Interviewer: The target is an antibiotic biosynthesis monooxygenase from Pseudomonadota.

Target sequence: MLKKLARPSTTLFRVDKFIVPAAARDEFLDQVSRTGALLGTLAGCLQSHILEQASRSGEVSIVTIVEWDRAESIEQARAEVRAMQRRMGVDPQEMLARLGIRADMASYSPVDQARG

Starting minibinder sequence: SSASAAENAGLSPEEIEAKKRRQSARLLRNYNRFVEVVLASPGASRAETMELLLAMLEAFKRSMRRAAAQ

Structure prediction before any mutation:
Amino acid sequence: MLKKLARPSTTLFRVDKFIVPAAARDEFLDQVSRTGALLGTLAGCLQSHILEQASRSGEVSIVTIVEWDRAESIEQARAEVRAMQRRMGVDPQEMLARLGIRADMASYSPVDQARG
Amino acid sequence: SSASAAENAGLSPEEIEAKKRRQSARLLRNYNRFVEVVLASPGASRAETMELLLAMLEAFKRSMRRAAAQ
Repeated sequence: MLKKLARPSTTLFRVDKFIVPAAARDEFLDQVSRTGALLGTLAGCLQSHILEQASRSGEVSIVTIVEWDRAESIEQARAEVRAMQRRMGVDPQEMLARLGIRADMASYSPVDQARG
Repeated sequence: SSASAAENAGLSPEEIEAKKRRQSARLLRNYNRFVEVVLASPGASRAETMELLLAMLEAFKRSMRRAAAQ
């Protein structure tokens, strides 16, 4: 007899992909590491990962994955990251443009895989 | 919060307390890692680093209070 499906997860995943010129890699990862570590200190952050894939064109792909317990926690996280950026004198849009980084940033809901 | 109440449905008081302890321990470990990352970061002055760490301690305290209330 098949088990009744569990209640779906209400968590959200923020997934950001960056295409980063090799010369900018270390500066960019310093900022991403600081941000990821800050996010991990927040109660709504369930996990946080930074992934890298080398590319053939002198660029690297960096993917950050953060799981949140609910959408309200993402708004708190944005405020905390902005506060850290202001204290460090970092303008994130200026940094991406100056370093030549292309970004795709979005939130995702888990897909139910009960029959997996 | 209402989300926390839903997550705790069906848990005994002992299970809820154990869950709170695990979350608090995780947040403390992550705060210690944040401190390590900030201290290892190049380019920031000592004064800026200390000011950042002090400001973020208040955010960490809020996170610990939220974890305790769940």

Designer: Every structure and binding effect here is computed rather than measured.

Interviewer: What does L27P, in the binder's second helix, do?

Designer: It is predicted to impair binding, so the starting design remains the current lead. Leu27 rests against the target's Leu42 and Ala43, whereas the mutant cannot be placed reliably. Proline probably both disturbs the helix and removes a hydrophobic contact.

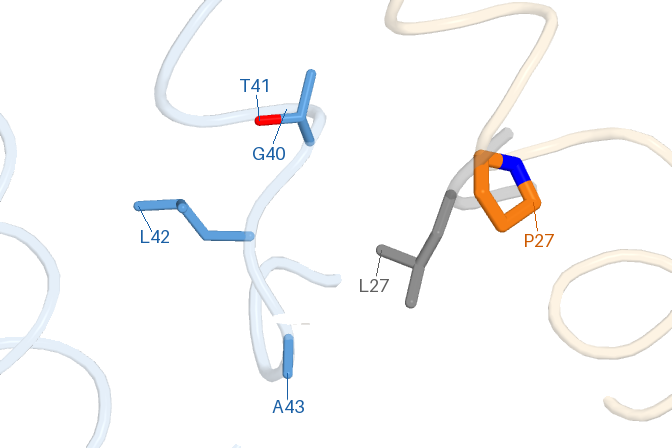
L27P near target Thr41, Leu42 and Ala43, with the old side chain gray, the new one orange and target residues blue. These views use one predicted model apiece and draw its polar contacts as dashes; the text follows the consensus of the predictions, so the two can differ.

Interviewer: How about S1D and A3D near the N-terminus, with S63I in helix 3?

Designer: Together they are predicted to impair binding and are dropped. Ser1 has no steady contact, Ala3 touches target Arg70, and Ser63 hydrogen-bonds to the backbone of target Thr41 and Ala43. Isoleucine's side chain cannot make those bonds, but the mutant's pose is uncertain and no single mutation can be blamed.

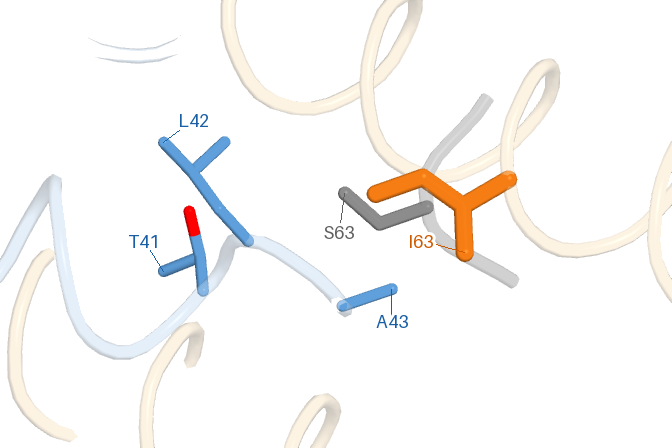
S63I laid onto the earlier pose, beside target Thr41, Leu42 and Ala43.

Interviewer: And F34S, in helix 2?

Designer: It is predicted to improve binding greatly, and the mutant becomes the current lead. Phe34 simply leans on target Ala37; serine keeps that contact and hydrogen-bonds to its backbone. A small hydroxyl group seems to suit this spot, even though binder Asn30 loses its bond to target Gly40.

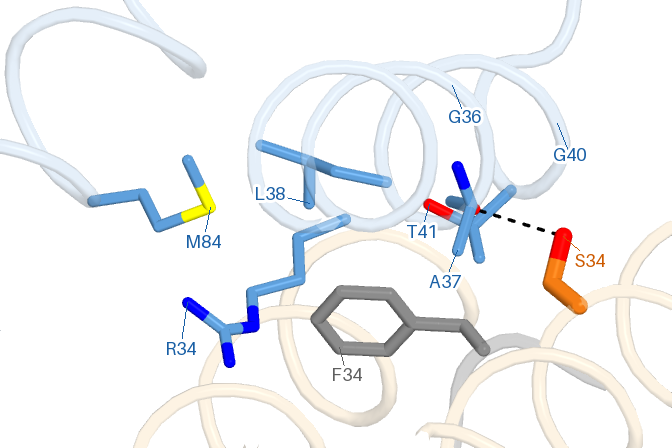
F34S among target Gly36, Ala37, Leu38 and Gly40.

Interviewer: What happens with S34A at that position?

Designer: Predicted binding is greatly impaired, so serine stays. Alanine still touches target Ala37 but lacks the hydrogen bond, suggesting that the hydroxyl matters beyond small size.

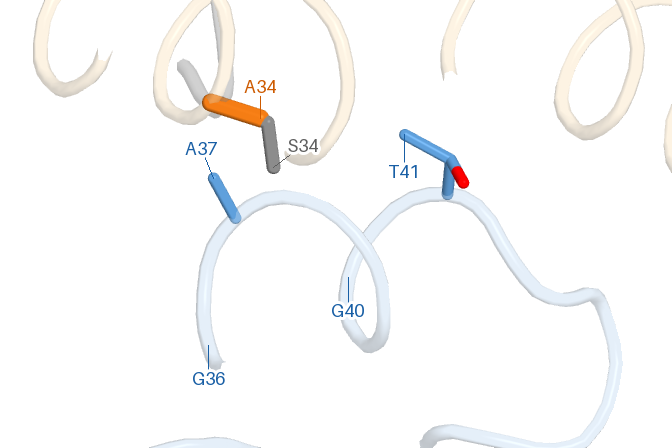
S34A beside target Gly36, Ala37 and Gly40.

Interviewer: What about R66Y, late in helix 3?

Designer: This is predicted to improve binding and is carried forward. Arg66 hydrogen-bonds to target Gln76 but sits near the positive charge of target Arg70. Tyrosine instead lies against target Ala43, plausibly relieving repulsion while adding packing.

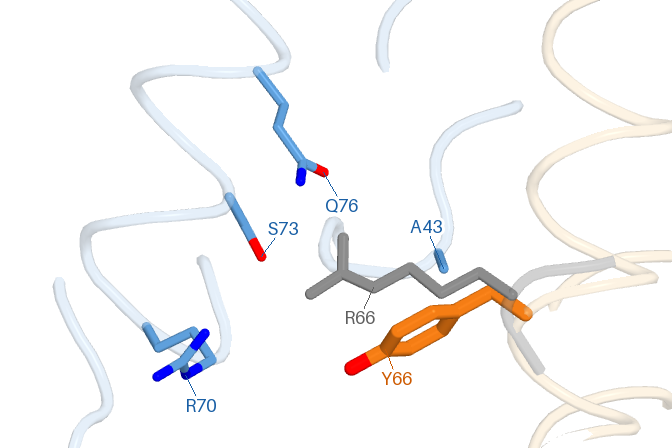
R66Y with target Ala43, Arg70 and Gln76.

Interviewer: How does R26Q, in helix 2, fare?

Designer: It is predicted to impair binding severely and is not kept. Arg26 hydrogen-bonds to the backbone of target Ala43 and Cys45 and touches target Leu46. The shorter glutamine holds no steady contact, and the binder shifts, gaining contacts along helix 3 while losing others at its Asn30, Val37 and Ser41. Arginine appears to anchor this lead's pose.

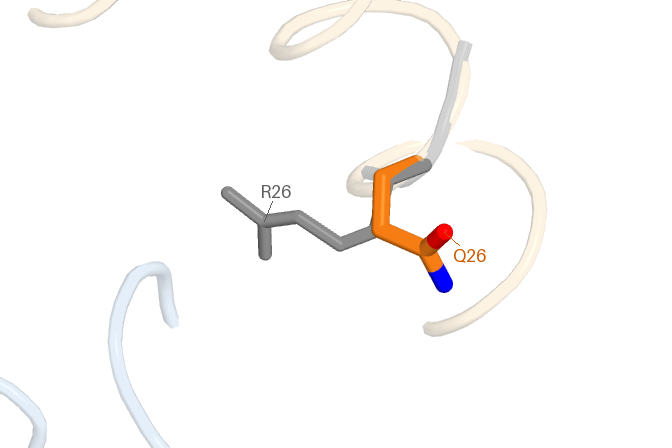
R26Q with the old binder laid onto the new pose, and no target residue close enough to draw.

Interviewer: What does S34A do now that the binder has Tyr66?

Designer: Again it is predicted to impair binding greatly, and Ser34 stays. The backbone bond to target Ala37 disappears while the packing remains. New contacts elsewhere, including a bond from binder Asn30 to target Gly40, apparently cannot compensate.

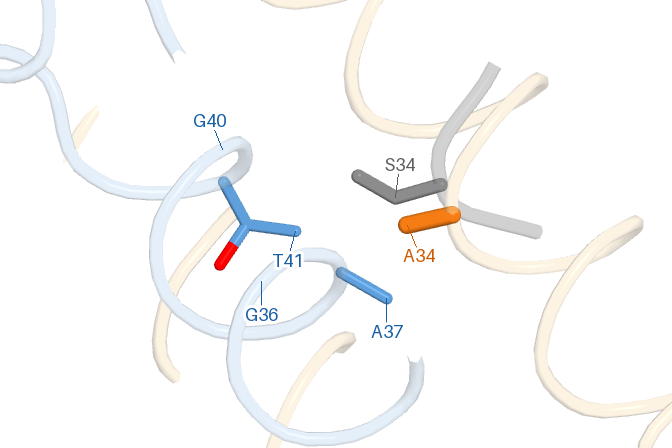
S34A near target Ala37, Gly40 and Thr41.

Interviewer: And V37Y, further along helix 2?

Designer: It sharply impairs predicted binding, so valine stays. Both side chains touch target Ser33, and tyrosine adds a hydrogen bond to it. However, binder Asn30 loses contact with target Gly40, and binder Ser41 loses its bond to target Asp30. The large ring may unsettle its neighbors.

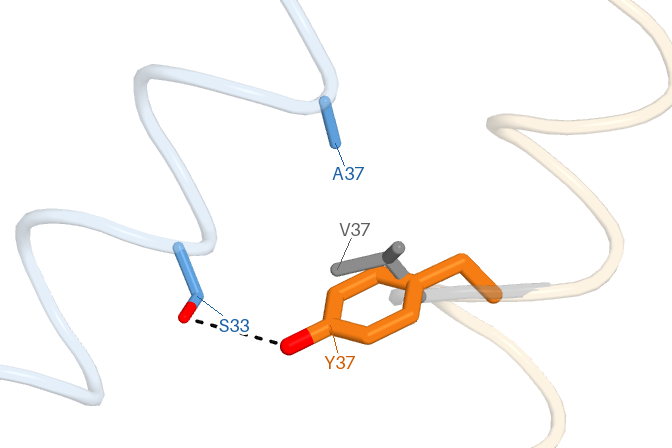
V37Y beside target Ser33 and Ala37.

Interviewer: What about V37I?

Designer: Predicted binding is about the same, and the current lead stands. Isoleucine keeps the contact with target Ser33 and also reaches target Ala37. A modest increase in size seems tolerated, without clear benefit.

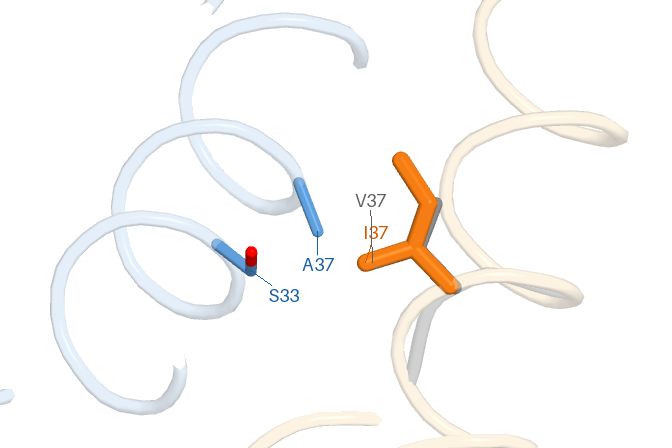
V37I beside target Ser33 and Ala37.

Interviewer: What comes of A44W, in the loop between helices 2 and 3?

Designer: The mutation is predicted to impair binding and is dropped. Alanine only grazes target Asp30 and Arg34, while tryptophan lies across both and target Ser33. Binder Glu48 gains a salt bridge to target Arg34, but the binder's Val37 and Ser41 lose their hold on target Ser33 and Asp30. The added bulk may displace more than it contributes.

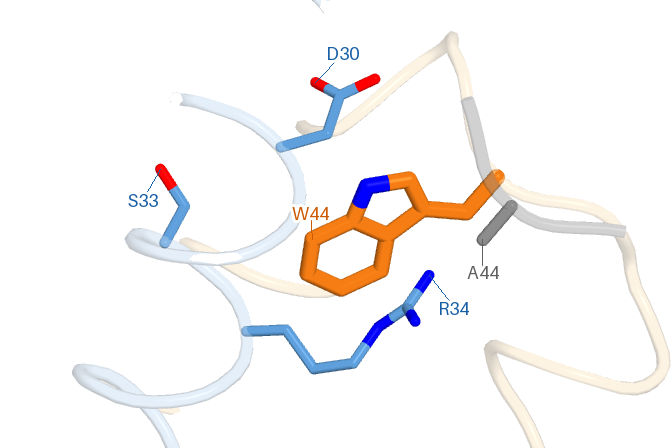
A44W with target Asp30, Ser33 and Arg34.

Interviewer: How about A55I, in helix 3?

Designer: It is predicted to improve binding and joins the current lead. Alanine scarcely reaches target Leu38 and Arg87, whereas isoleucine nestles against target Met84, Arg87 and Met88. Binder Leu52 also picks up that last methionine. Filling this largely hydrophobic patch probably outweighs the contacts lost at binder Ser41 and Glu48.

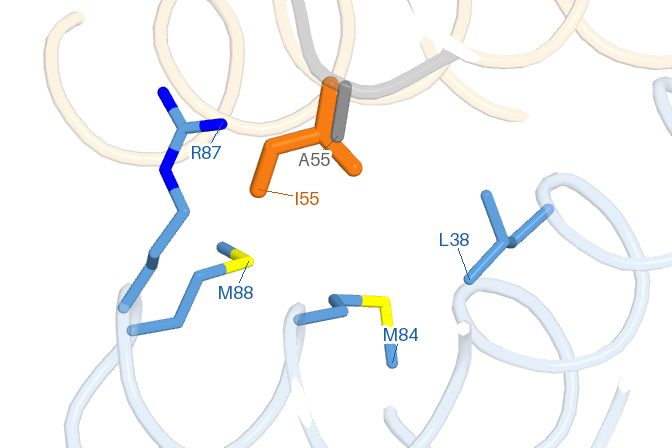
A55I among target Leu38, Met84, Arg87 and Met88.

Interviewer: And A59G, F60L and S63H together, in the same helix?

Designer: They are predicted to impair binding greatly, and none is kept. Positions 59 and 60 lose their light contacts around target Thr41. Histidine gives up Ser63's backbone bonds to target Thr41 and Ala43, only brushing the latter. Those losses could matter, as could glycine's tendency to loosen helices, but their effects cannot be separated.

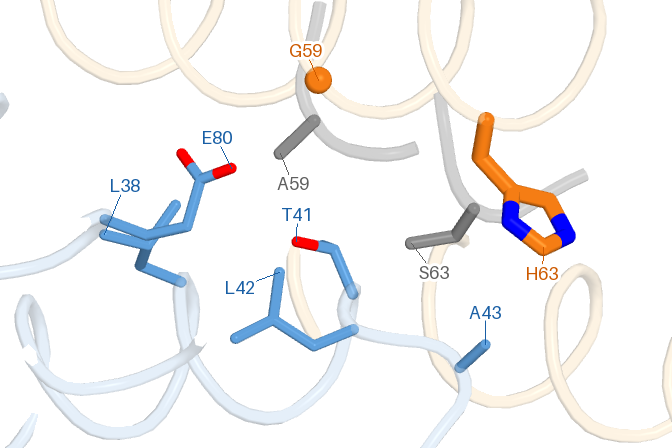
S63H and A59G near target Leu38, Thr41, Leu42, Ala43 and Glu80.

Interviewer: What about G43R in the loop, with E51D and M56Y in helix 3?

Designer: Predicted binding hardly changes, so the current lead stays. Arg43 reaches target Asp26, Glu27 and Asp30, where glycine offers little contact. Asp51 touches target Met88 but forfeits Glu51's salt bridge to target Arg87. Tyr56 trades methionine's contact with target Thr41 for a backbone bond to target Arg34. Gains and losses may cancel.

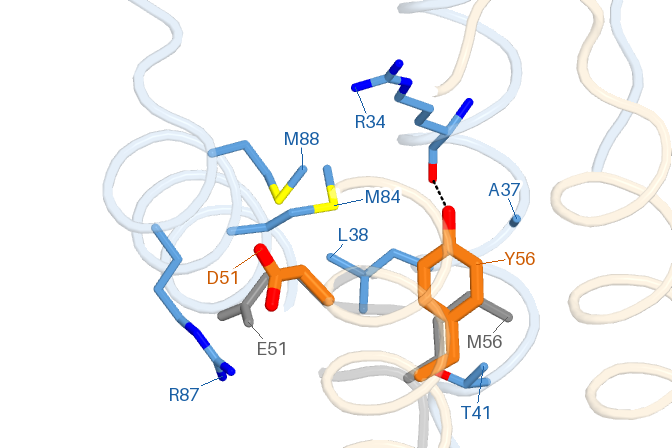
M56Y and E51D with target Arg34, Ala37, Leu38, Arg87 and Met88.

Interviewer: What does R62N do in helix 3?

Designer: It leaves predicted binding roughly unchanged and is not adopted. Arginine's salt bridge to target Glu80 vanishes, and asparagine finds no steady partner. The bridge may be worth little, as is common when water competes for surface charges.

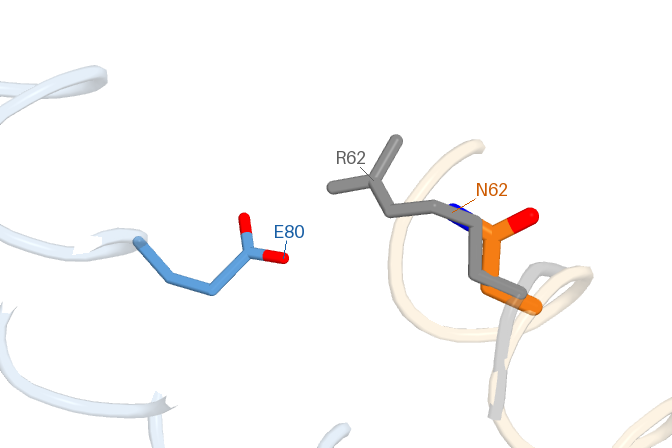
R62N beside target Glu80.

Interviewer: How about S41L in the loop, with Y66R and A67I in helix 3?

Designer: This combination is predicted to improve binding and becomes the current lead. Leu41 settles against target Arg34, which serine only skims, and Ile67 reaches target Ala43, where alanine has no steady contact. Arg66 merely brushes target Gln76, surrendering tyrosine's contact with target Ala43 and its bond to target Arg70. Elsewhere, binder Tyr31 gains a backbone bond to target Gly40, and binder Glu48 a salt bridge to target Arg34. Ile67 may take over tyrosine's packing role, but the credit belongs to the whole set.

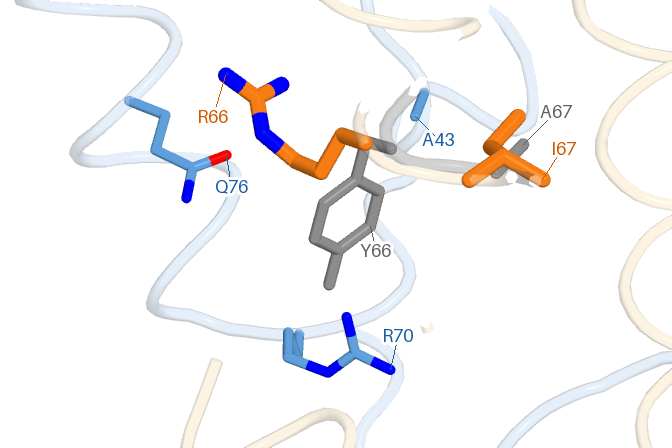
Y66R and A67I near target Ala43, Arg70 and Gln76.

Interviewer: What does R26Q do in this lead?

Designer: Here predicted binding stays about level, and arginine is retained. Arg26 now only rests against target Leu46; glutamine keeps that contact and bonds to the same residue's backbone. Arginine no longer makes its earlier backbone bonds, which may explain why replacing it costs so much less.

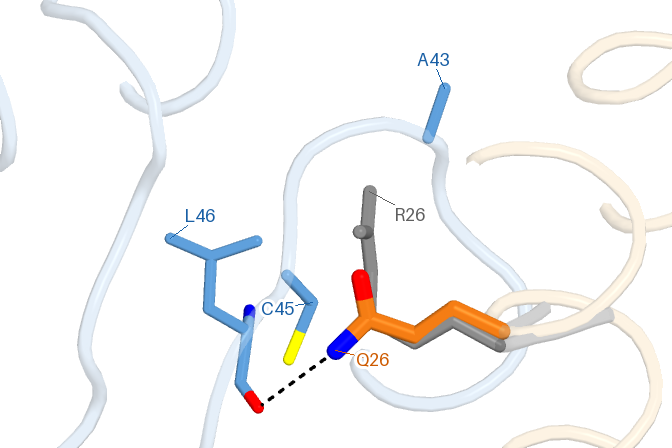
R26Q with target Ala43, Cys45 and Leu46.

Interviewer: And L41M, in the loop?

Designer: It makes little difference to predicted binding, so leucine stays. Methionine extends the contact from target Arg34 to target Asp30 and Ser33. Either hydrophobic side chain seems adequate beside that arginine.

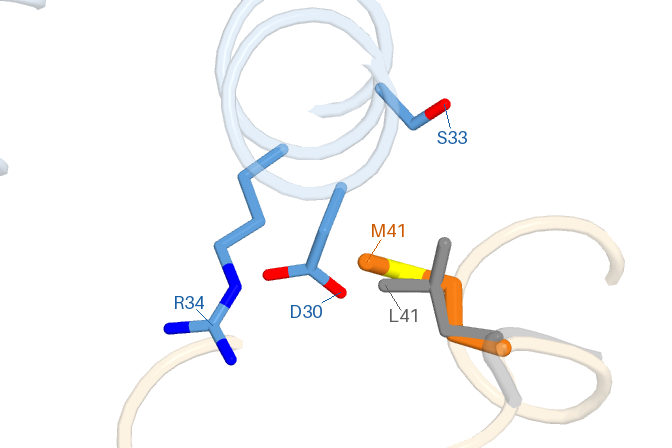
L41M beside target Asp30, Ser33 and Arg34.

Interviewer: What about E48A, early in helix 3?

Designer: Binding is predicted to be much the same, and the mutation is not kept. Glutamate's salt bridge to target Arg34 gives way to faint contacts with that residue and target Met88, so the bridge appears dispensable.

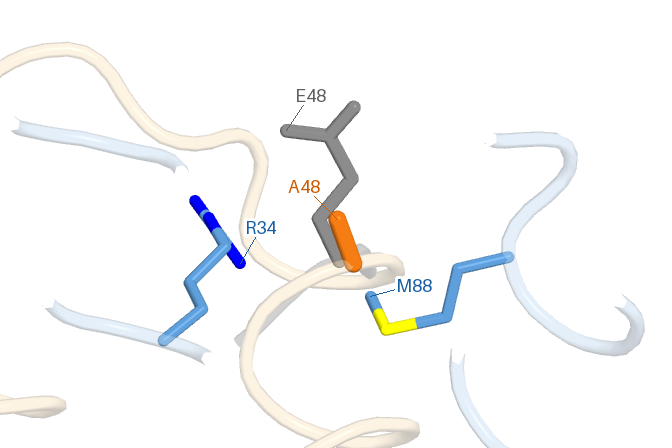
E48A near target Arg34 and Met88.

Interviewer: And E58W, in the same helix?

Designer: It is essentially neutral for predicted binding, and Glu58 stays. The salt bridge to target Arg87 is lost, and tryptophan makes no lasting contact. Binder Glu51 also pairs with that arginine, which may cushion the loss.

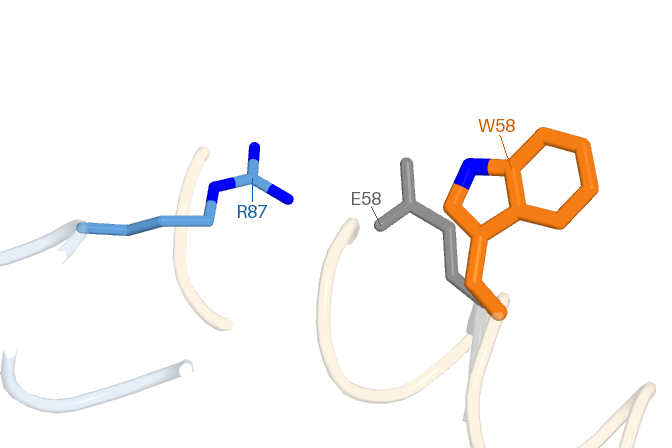
E58W beside target Arg87.

Interviewer: Which design ranks best overall?

Designer: The one carrying F34S, S41L, A55I and A67I, with position 66 back at its starting arginine. It is predicted to bind far better than the start, with a confidently modelled interface.

Its sequence is: SSASAAENAGLSPEEIEAKKRRQSARLLRNYNRSVEVVLALPGASRAETMELLLIMLEAFKRSMRRIAAQ

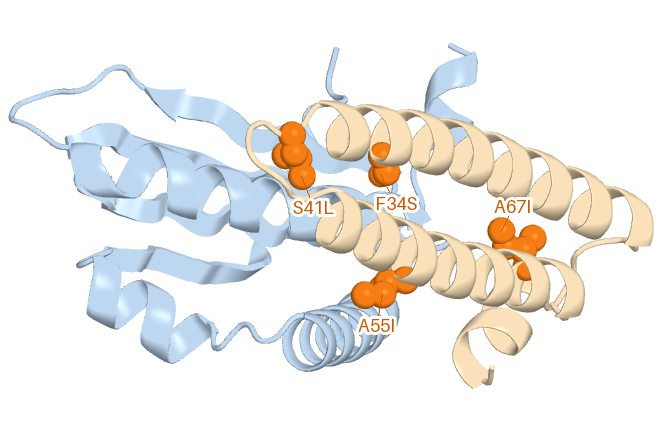
The final complex, with the target pale blue, the binder pale orange and side chains that differ from the start as orange spheres.

Interviewer: So what does this target want from a binder?

Designer: The predictions favor small hydrogen-bonding side chains that reach its backbone. Binder Ser34, against target Ala37, is the clearest case, since phenylalanine and alanine both fare far worse. Binder Ser63 seems to play a similar part at target Thr41 and Ala43, though it is never changed alone.

They also favor hydrophobic packing, especially isoleucine at binder position 55 against target Met84, Arg87 and Met88. Leucine or methionine at binder position 41 suits target Arg34, and binder Tyr66 or Ile67 can cover target Ala43, although the gains at 41 and 67 come only as part of a set. The salt bridges from binder positions 48, 58 and 62 each look individually expendable.

The predictions argue against proline at binder position 27, bulky aromatics at 37 and 44, and replacing Arg26 where it bonds to the target's backbone. Extra contact alone is not enough: the favored designs fill the hydrophobic patch while keeping both serines bonded to the target.